# Designing a minibinder for tellurite resistance protein TerB

The target is tellurite resistance protein TerB from Methyloligella.

Target sequence: MRSTEIEMTDTAFTLGSEWILKTMVAMAKADGDLDRDEVDLIQRLYRDHAKEDVETDEIERIAEDDIRSDFYASLAQAGKRLDEHSKEEIVRCAYLVLLADGEIAGAERKTLQEIAAALKIPEIHFGAILEDLSIWMAAQRAAGKAAI

Starting minibinder: SESEREIRQYLALIKFFLEGAGSVDVDSIYASARRPGGVDPEAFIAAVKAVIERYRDSPQAPEAERFLREFEERVRAQ

Here is the predicted structure of the unmutated complex.
Amino acid sequence: MRSTEIEMTDTAFTLGSEWILKTMVAMAKADGDLDRDEVDLIQRLYRDHAKEDVETDEIERIAEDDIRSDFYASLAQAGKRLDEHSKEEIVRCAYLVLLADGEIAGAERKTLQEIAAALKIPEIHFGAILEDLSIWMAAQRAAGKAAI
Amino acid sequence: SESEREIRQYLALIKFFLEGAGSVDVDSIYASARRPGGVDPEAFIAAVKAVIERYRDSPQAPEAERFLREFEERVRAQ
């Protein structure tokens, strides 16, 4: 009983953390190769959410695993097993990576919306995530903190 | 109100679209406008017009205007 609950909980948490990481890497790579600042950001965001470190080598392996036709299909399949909180965190972390680029390209914004669609997040719910992040970032700036 | 909250959430999506690329699907907004307690169509139209004016230099502004016209046509056809 106890080990079954732990395994089910750990599996769901691990799946969410896995896709947060994969999605951040996909977002950062959307318009080119990963640079050092992007790897550092992904490591920080992953640690904040997963409470675990991720090595540069693993991020690079994920970035090299470029099977474009499979990413959205794999994400959609994972979405069938993810809870709503994990789906929101995937989108939120992907957006934070997008914002850290400074100049935001249209391709990256389209990718973020496609990620939300693959997870079957309704458009109004995606809008809610965007609004919540905007409010959060404004609060960080008002407190004299860097949002990212 | 529920209508005001949903309008803010849809406006966040439209601003996101106007800041880059992507798409806005009129079907979900129109479905909300048909529900009791959903989006007030006149308030939504006014809010979207104001946002499009703020972003009139966006390369996406013509498509946002087409989206708004499609929404208006559907509301009128009710």

All structures here are computed, and every effect on binding is a prediction rather than a measurement.

## Trial 1: Glu6Asp, Tyr10His and Leu13Ala

These substitutions fall in the binder's first helix, where Glu6 and Tyr10 rest against target Ile124, and Leu13 against target Glu123 and Phe126. The variant is predicted to bind far more weakly, so the starting sequence remains the working design. No reliable bound arrangement emerges. Shrinking all three side chains probably removes nonpolar contact, though their effects cannot be separated.

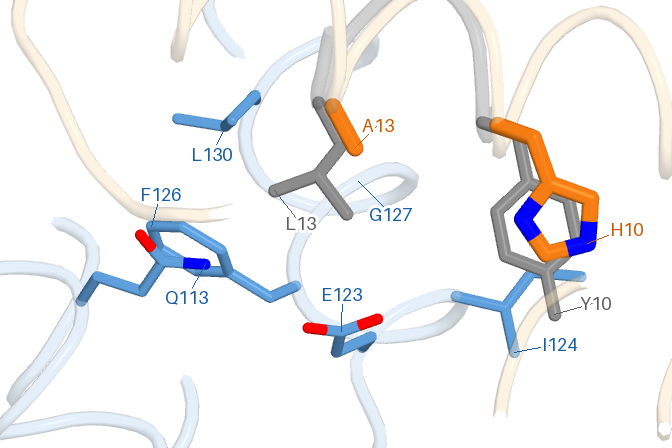
Leu13Ala and Tyr10His, overlaid on the earlier pose near target Glu123, Ile124 and Phe126, with old side chains gray, new ones orange and target residues blue. These views use one predicted model apiece and draw its polar contacts as dashes; the text follows the consensus of the predictions, so the two can differ.

## Trial 2: Tyr10Leu, Phe17Leu and Ala21Gly

Binder Tyr10 contacts target Ile124, Phe17 has no lasting contact, and Ala21, in the loop after the first helix, meets target Gly106. The modelled interaction gets stronger, and all three substitutions enter the working design.

Leu10 keeps the Ile124 contact, Leu17 grazes target Gln113, and Gly21 loses touch with the target. Binder Leu13 reaches target Leu130, and the backbones of binder Phe16 and Gly20 gain hydrogen bonds to target Arg109 and Gly106, respectively. Meanwhile, Phe16 leaves target Phe126, and binder Ser23 and Asp25 lose their backbone hydrogen bonds to the target. The helix may sit better overall, but no single substitution can take the credit.

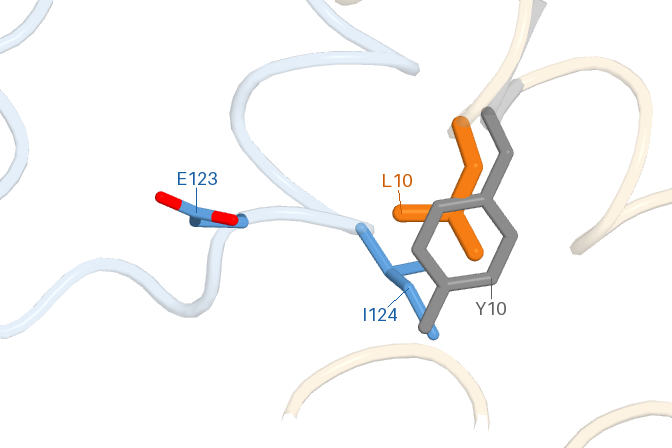
Tyr10Leu beside target Glu123 and Ile124.

## Trial 3: Arg54Glu

Arg54, in the binder's third helix, makes no consistent contact with the target. With its charge reversed, the design is predicted to bind better, and Glu54 is carried forward. Glutamate also stays clear of the target, so contacts do not explain the gain.

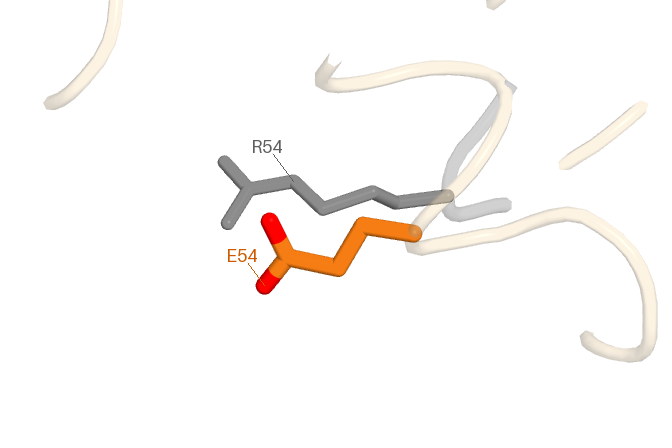
Arg54Glu, with no target residue near enough to show.

## Trial 4: Ala12His, Leu13Asn and Glu19Gln

Along the first helix, Ala12 touches target Glu131, Leu13 lies against target Glu123 and Phe126, and Glu19 brushes target Arg109. Predicted binding is much worse, and the set is discarded.

His12 still meets Glu131, while Asn13 hydrogen-bonds to Glu123 and Gln19 to Arg109. However, binder Ser28 and Ser32 lose their hydrogen bonds to Glu123. The new polar contacts may not repay that loss and the cost of placing asparagine against Phe126.

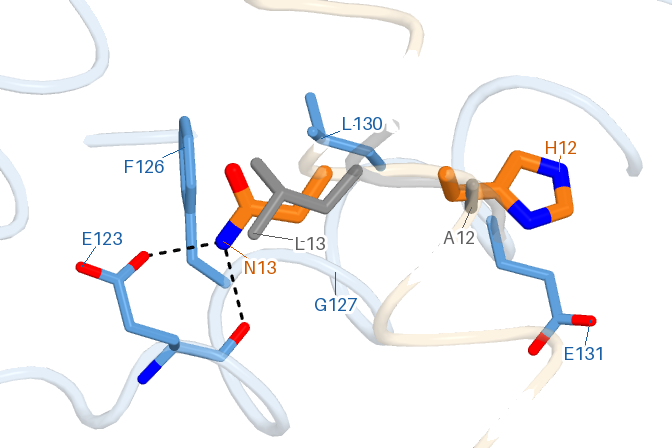
Leu13Asn and Ala12His near target Glu123, Phe126 and Glu131.

## Trial 5: Phe16His

Binder Phe16 nestles among target Tyr95, Arg109, Leu112 and Leu130. The modelled interaction becomes much weaker with histidine, and phenylalanine stays. The variant cannot be placed on the target with confidence, perhaps because a smaller, polar ring suits this largely hydrophobic pocket poorly.

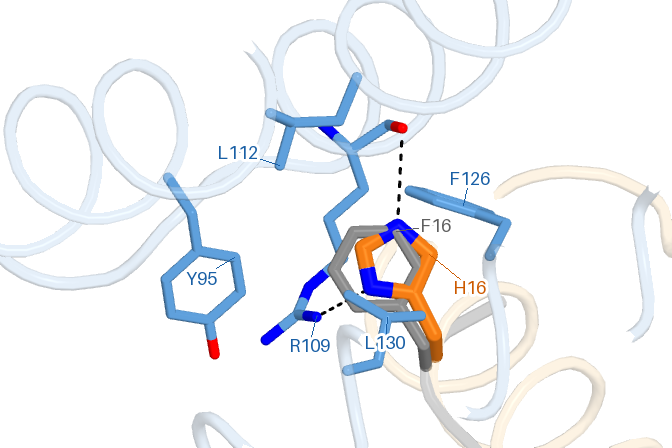
Phe16His among target Tyr95, Arg109, Leu112, Phe126 and Leu130.

## Trial 6: Phe16Pro

Besides filling that pocket, binder Phe16 hydrogen-bonds through its backbone to target Arg109. The proline variant is predicted to bind far worse and is dropped. Its position on the target is uncertain. Proline removes the aromatic ring and lacks a backbone amide hydrogen, so it probably both empties the pocket and distorts the helix.

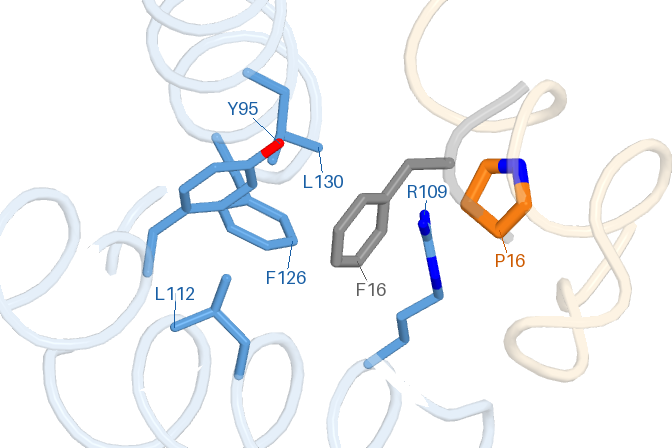
Phe16Pro, overlaid on the earlier pose near target Tyr95, Arg109, Leu112 and Leu130.

## Trial 7: Ile29Phe

Ile29, in the binder's second helix, makes only glancing contact with target Glu123. This variant is predicted to bind more weakly, so isoleucine remains. Phe29 engages Glu123 no more closely, while binder Leu10 gains contact with that residue and binder Ala12 loses target Glu131. The bulkier ring may nudge the first helix out of place.

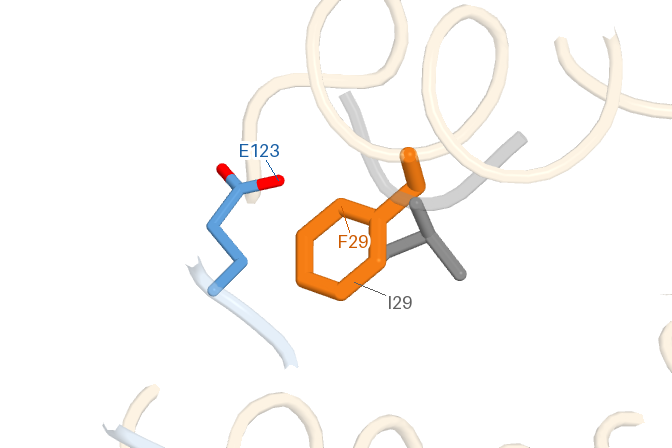
Ile29Phe beside target Glu123.

## Trial 8: Arg34Val

Arg34 also belongs to the second helix and has no stable contact with the target. Valine makes the modelled interaction stronger and joins the working design. It forms no lasting contact either, leaving the cause unclear.

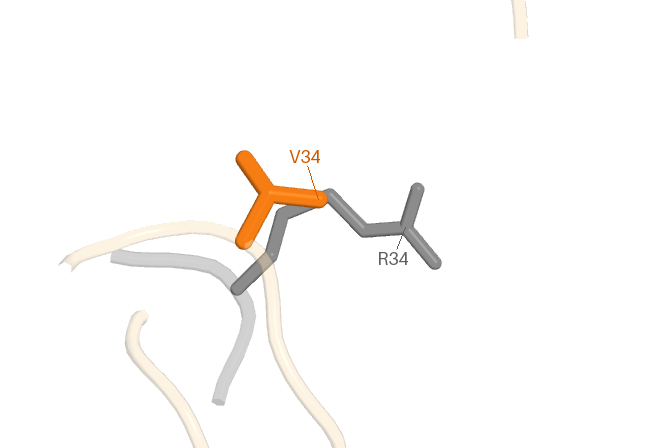
Arg34Val, with no target residue close enough to draw.

## Trial 9: Ser32Gln

From the second helix, binder Ser32 hydrogen-bonds to target Glu123. The glutamine variant is predicted to bind much more weakly and is set aside.

Gln32 lies against target Glu123 and Ile124, hydrogen-bonding to the Ile124 backbone instead. Binder Phe16 gains target Phe126 but loses Tyr95 and its bond to Arg109. The longer side chain seems to shift the binder, disturbing a pocket some distance away.

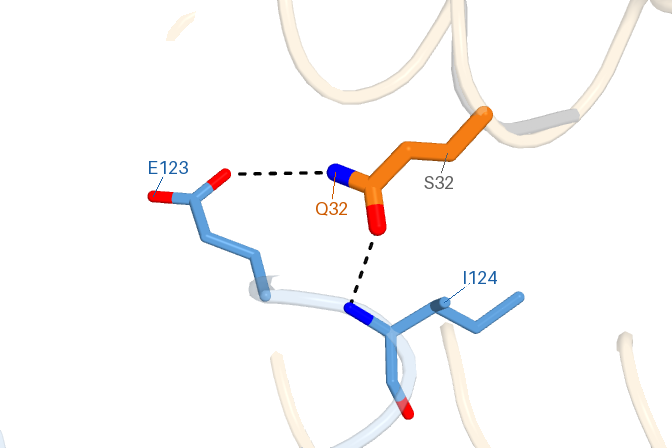
Ser32Gln near target Glu123 and Ile124, with the old binder overlaid on the new pose.

## Trial 10: Leu13Met

Binder Leu13 sits against target Glu123, Phe126 and Leu130. Despite the similar chemistry, methionine is predicted to bind far worse, and leucine is retained. Met13 touches the same residues, so the contacts offer no explanation. Leucine's branched, less flexible shape may simply fit more snugly.

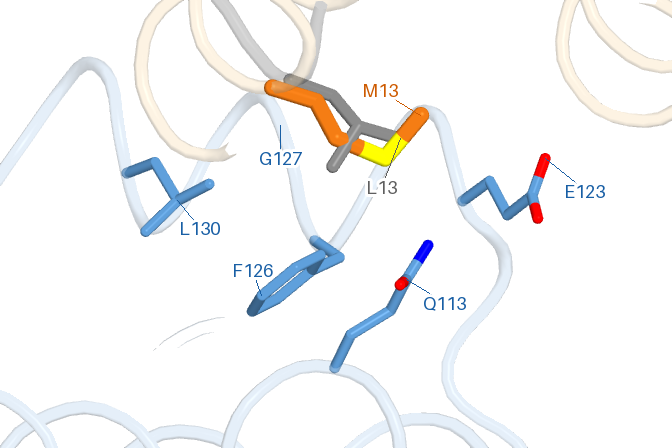
Leu13Met against target Glu123, Phe126 and Leu130.

## Trial 11: Glu6Lys, Gln9Tyr and Leu10Tyr

Binder Glu6, Gln9 and Leu10 all touch target Ile124, and Gln9 also meets target Gly127 and Ala128. The modelled interaction gets much weaker, leaving the working design unchanged.

The new residues keep those contacts, and Tyr9 adds target Glu131, so more contact need not mean better predicted binding. Neighboring tyrosines may crowd the target helix, but this trial cannot single out a cause.

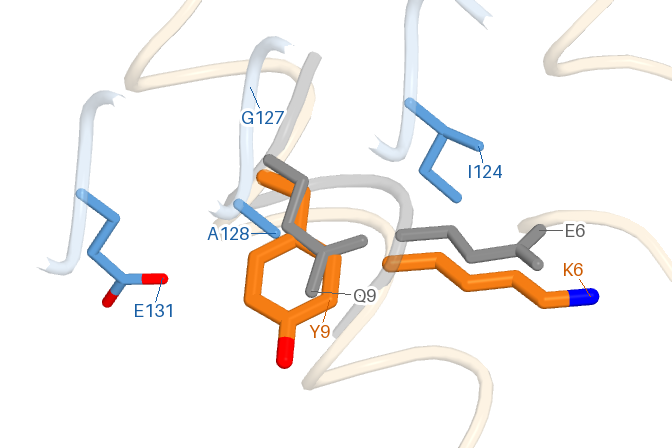
Gln9Tyr and Glu6Lys near target Ile124, Gly127, Ala128 and Glu131.

## Trial 12: Phe16Tyr

This substitution adds a hydroxyl to the binder ring held by target Tyr95, Arg109, Leu112 and Leu130. The result is predicted to bind far more weakly, and Phe16 stays.

Tyr16 also reaches target Gln113 and Phe126 and hydrogen-bonds to the Arg109 backbone. Yet binder Gln9 loses target Ile124, and binder Leu17 loses Gln113. The pocket may accommodate the hydroxyl only by displacing the binder's helix.

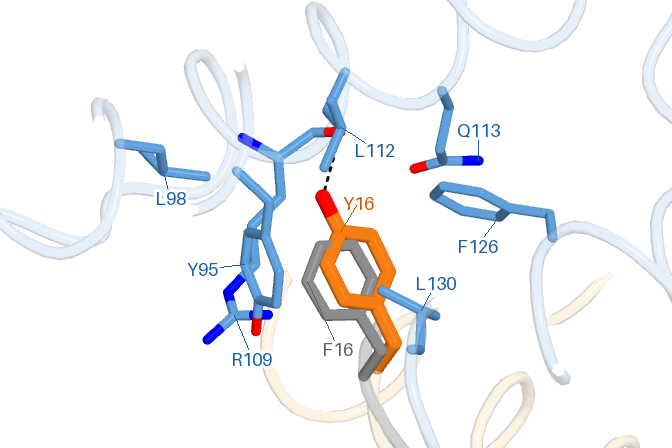
Phe16Tyr among target Tyr95, Arg109, Leu112, Gln113, Phe126 and Leu130.

## Trial 13: Glu6Lys

Binder Glu6, which rests against target Ile124, now changes alone. The design is predicted to bind more tightly, and Lys6 is kept.

Lysine preserves the Ile124 contact without forming a salt bridge. Its positive charge may suit a target helix bearing Glu123 and Glu131. The result also suggests that one or both tyrosines caused the setback in trial 11.

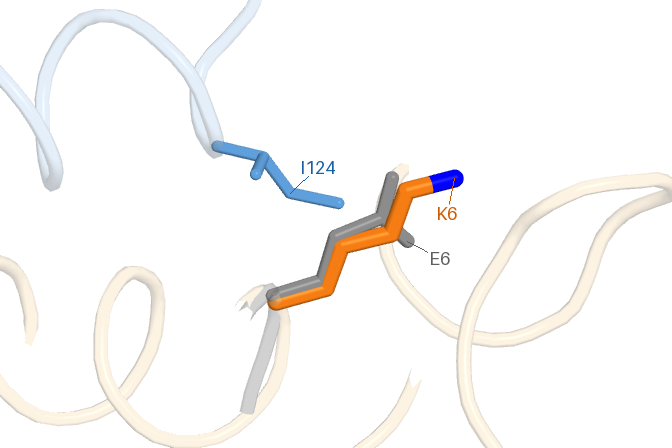
Glu6Lys beside target Ile124.

## Trial 14: Leu10Phe, Leu13Tyr and Phe16Gly

Binder Leu10 covers target Ile124, Leu13 meets target Glu123, Phe126 and Leu130, and Phe16 occupies the pocket by target Tyr95. Predicted binding becomes far worse, and none of these substitutions is kept.

The binder adopts a different pose, with Phe10 and Tyr13 gathered around target Ile124 and Ala128, and Gly16 just skimming target Glu131. Losing the Phe16 ring plausibly removes an anchor, though the other substitutions may contribute.

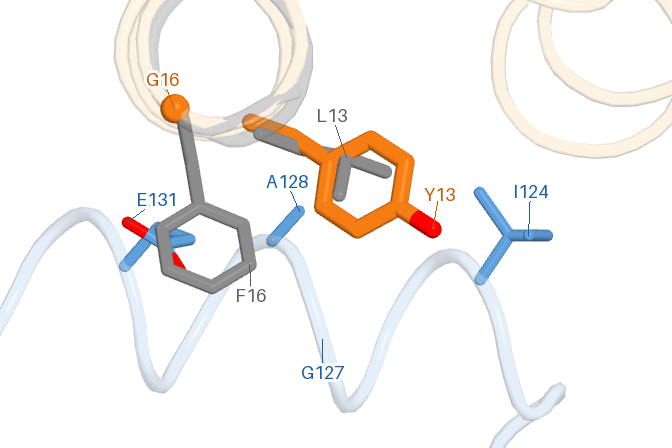
Leu13Tyr and Phe16Gly near target Ile124, Gly127, Ala128 and Glu131, with the old binder overlaid on the new pose.

## Trial 15: Ile14Val

Ile14 lies in the first helix but makes no persistent contact with the target. With valine, the modelled interaction gets stronger, and the working design takes the substitution. Val14 stays off the target too, but binder Ala12 now touches target Gly127. The smaller side chain may let the helix settle closer.

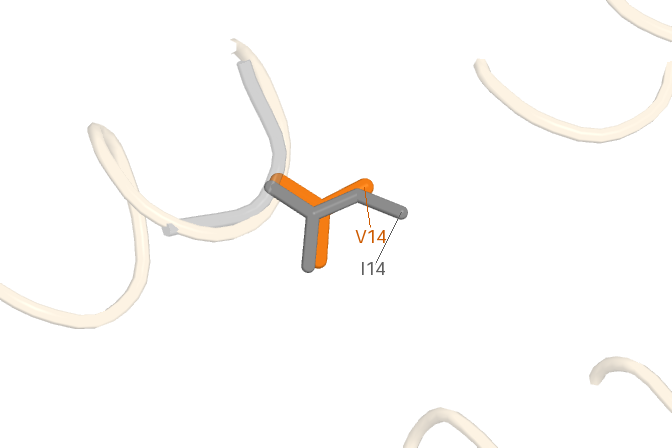
Ile14Val, with no target residue within drawing range.

## Trial 16: Phe16Leu

Binder Phe16 still contacts target Tyr95, Arg109, Leu112 and Leu130. The leucine variant is predicted to bind much worse and is not adopted. No dependable pose is found, which suggests that the pocket needs the size and flat shape of phenylalanine as well as its hydrophobicity.

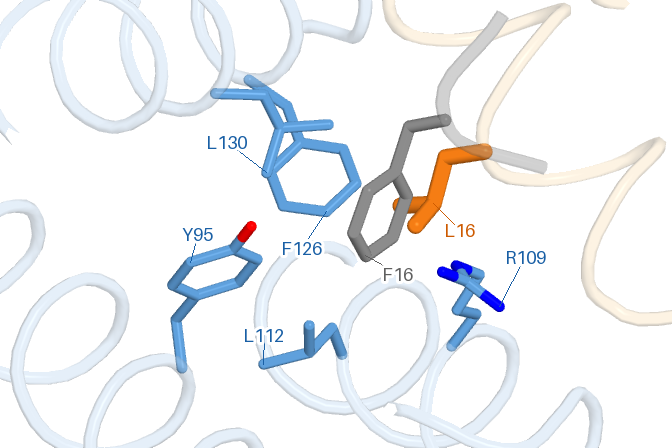
Phe16Leu among target Tyr95, Arg109, Leu112, Phe126 and Leu130.

## What TerB wants from a binder

The best design comes from trial 15 and carries Glu6Lys, Tyr10Leu, Ile14Val, Phe17Leu, Ala21Gly, Arg34Val and Arg54Glu. It is predicted to bind far more tightly than the starting design, with a confidently modelled interface.

Final sequence: SESERKIRQLLALVKFLLEGGGSVDVDSIYASAVRPGGVDPEAFIAAVKAVIEEYRDSPQAPEAERFLREFEERVRAQ

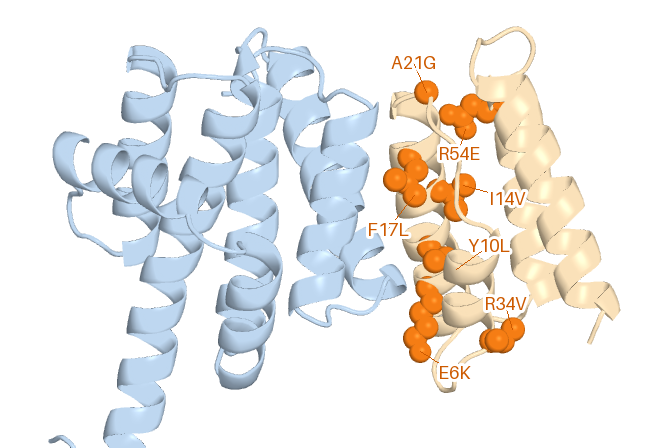
The final complex, with the target pale blue, the binder pale orange and side chains that differ from the start as orange spheres.

The predictions favor a binder whose first helix presents closely fitting nonpolar side chains. Phe16 fills the pocket formed by target Tyr95, Arg109, Leu112 and Leu130, and Leu13 rests against target Glu123, Phe126 and Leu130. Binder Leu10 and Lys6 cover target Ile124, while the small Ala12 approaches target Gly127.

Polar contacts surround this core, although most are not tested individually. Binder Arg8 and Glu19 form salt bridges with target Glu131 and Arg109, respectively. Binder Gly20 makes a backbone hydrogen bond with target Gly106, and the short side chains of binder Ser28 and Ser32 hydrogen-bond to target Glu123. Away from the interface, the predictions prefer Val14, Val34 and Glu54, for less certain reasons.

They argue against replacing Phe16 or Leu13, even conservatively, and against added bulk at binder positions 29 and 32 or paired tyrosines at 9 and 10. Extra contacts appear to be a poor trade when they disturb the seating of the first helix.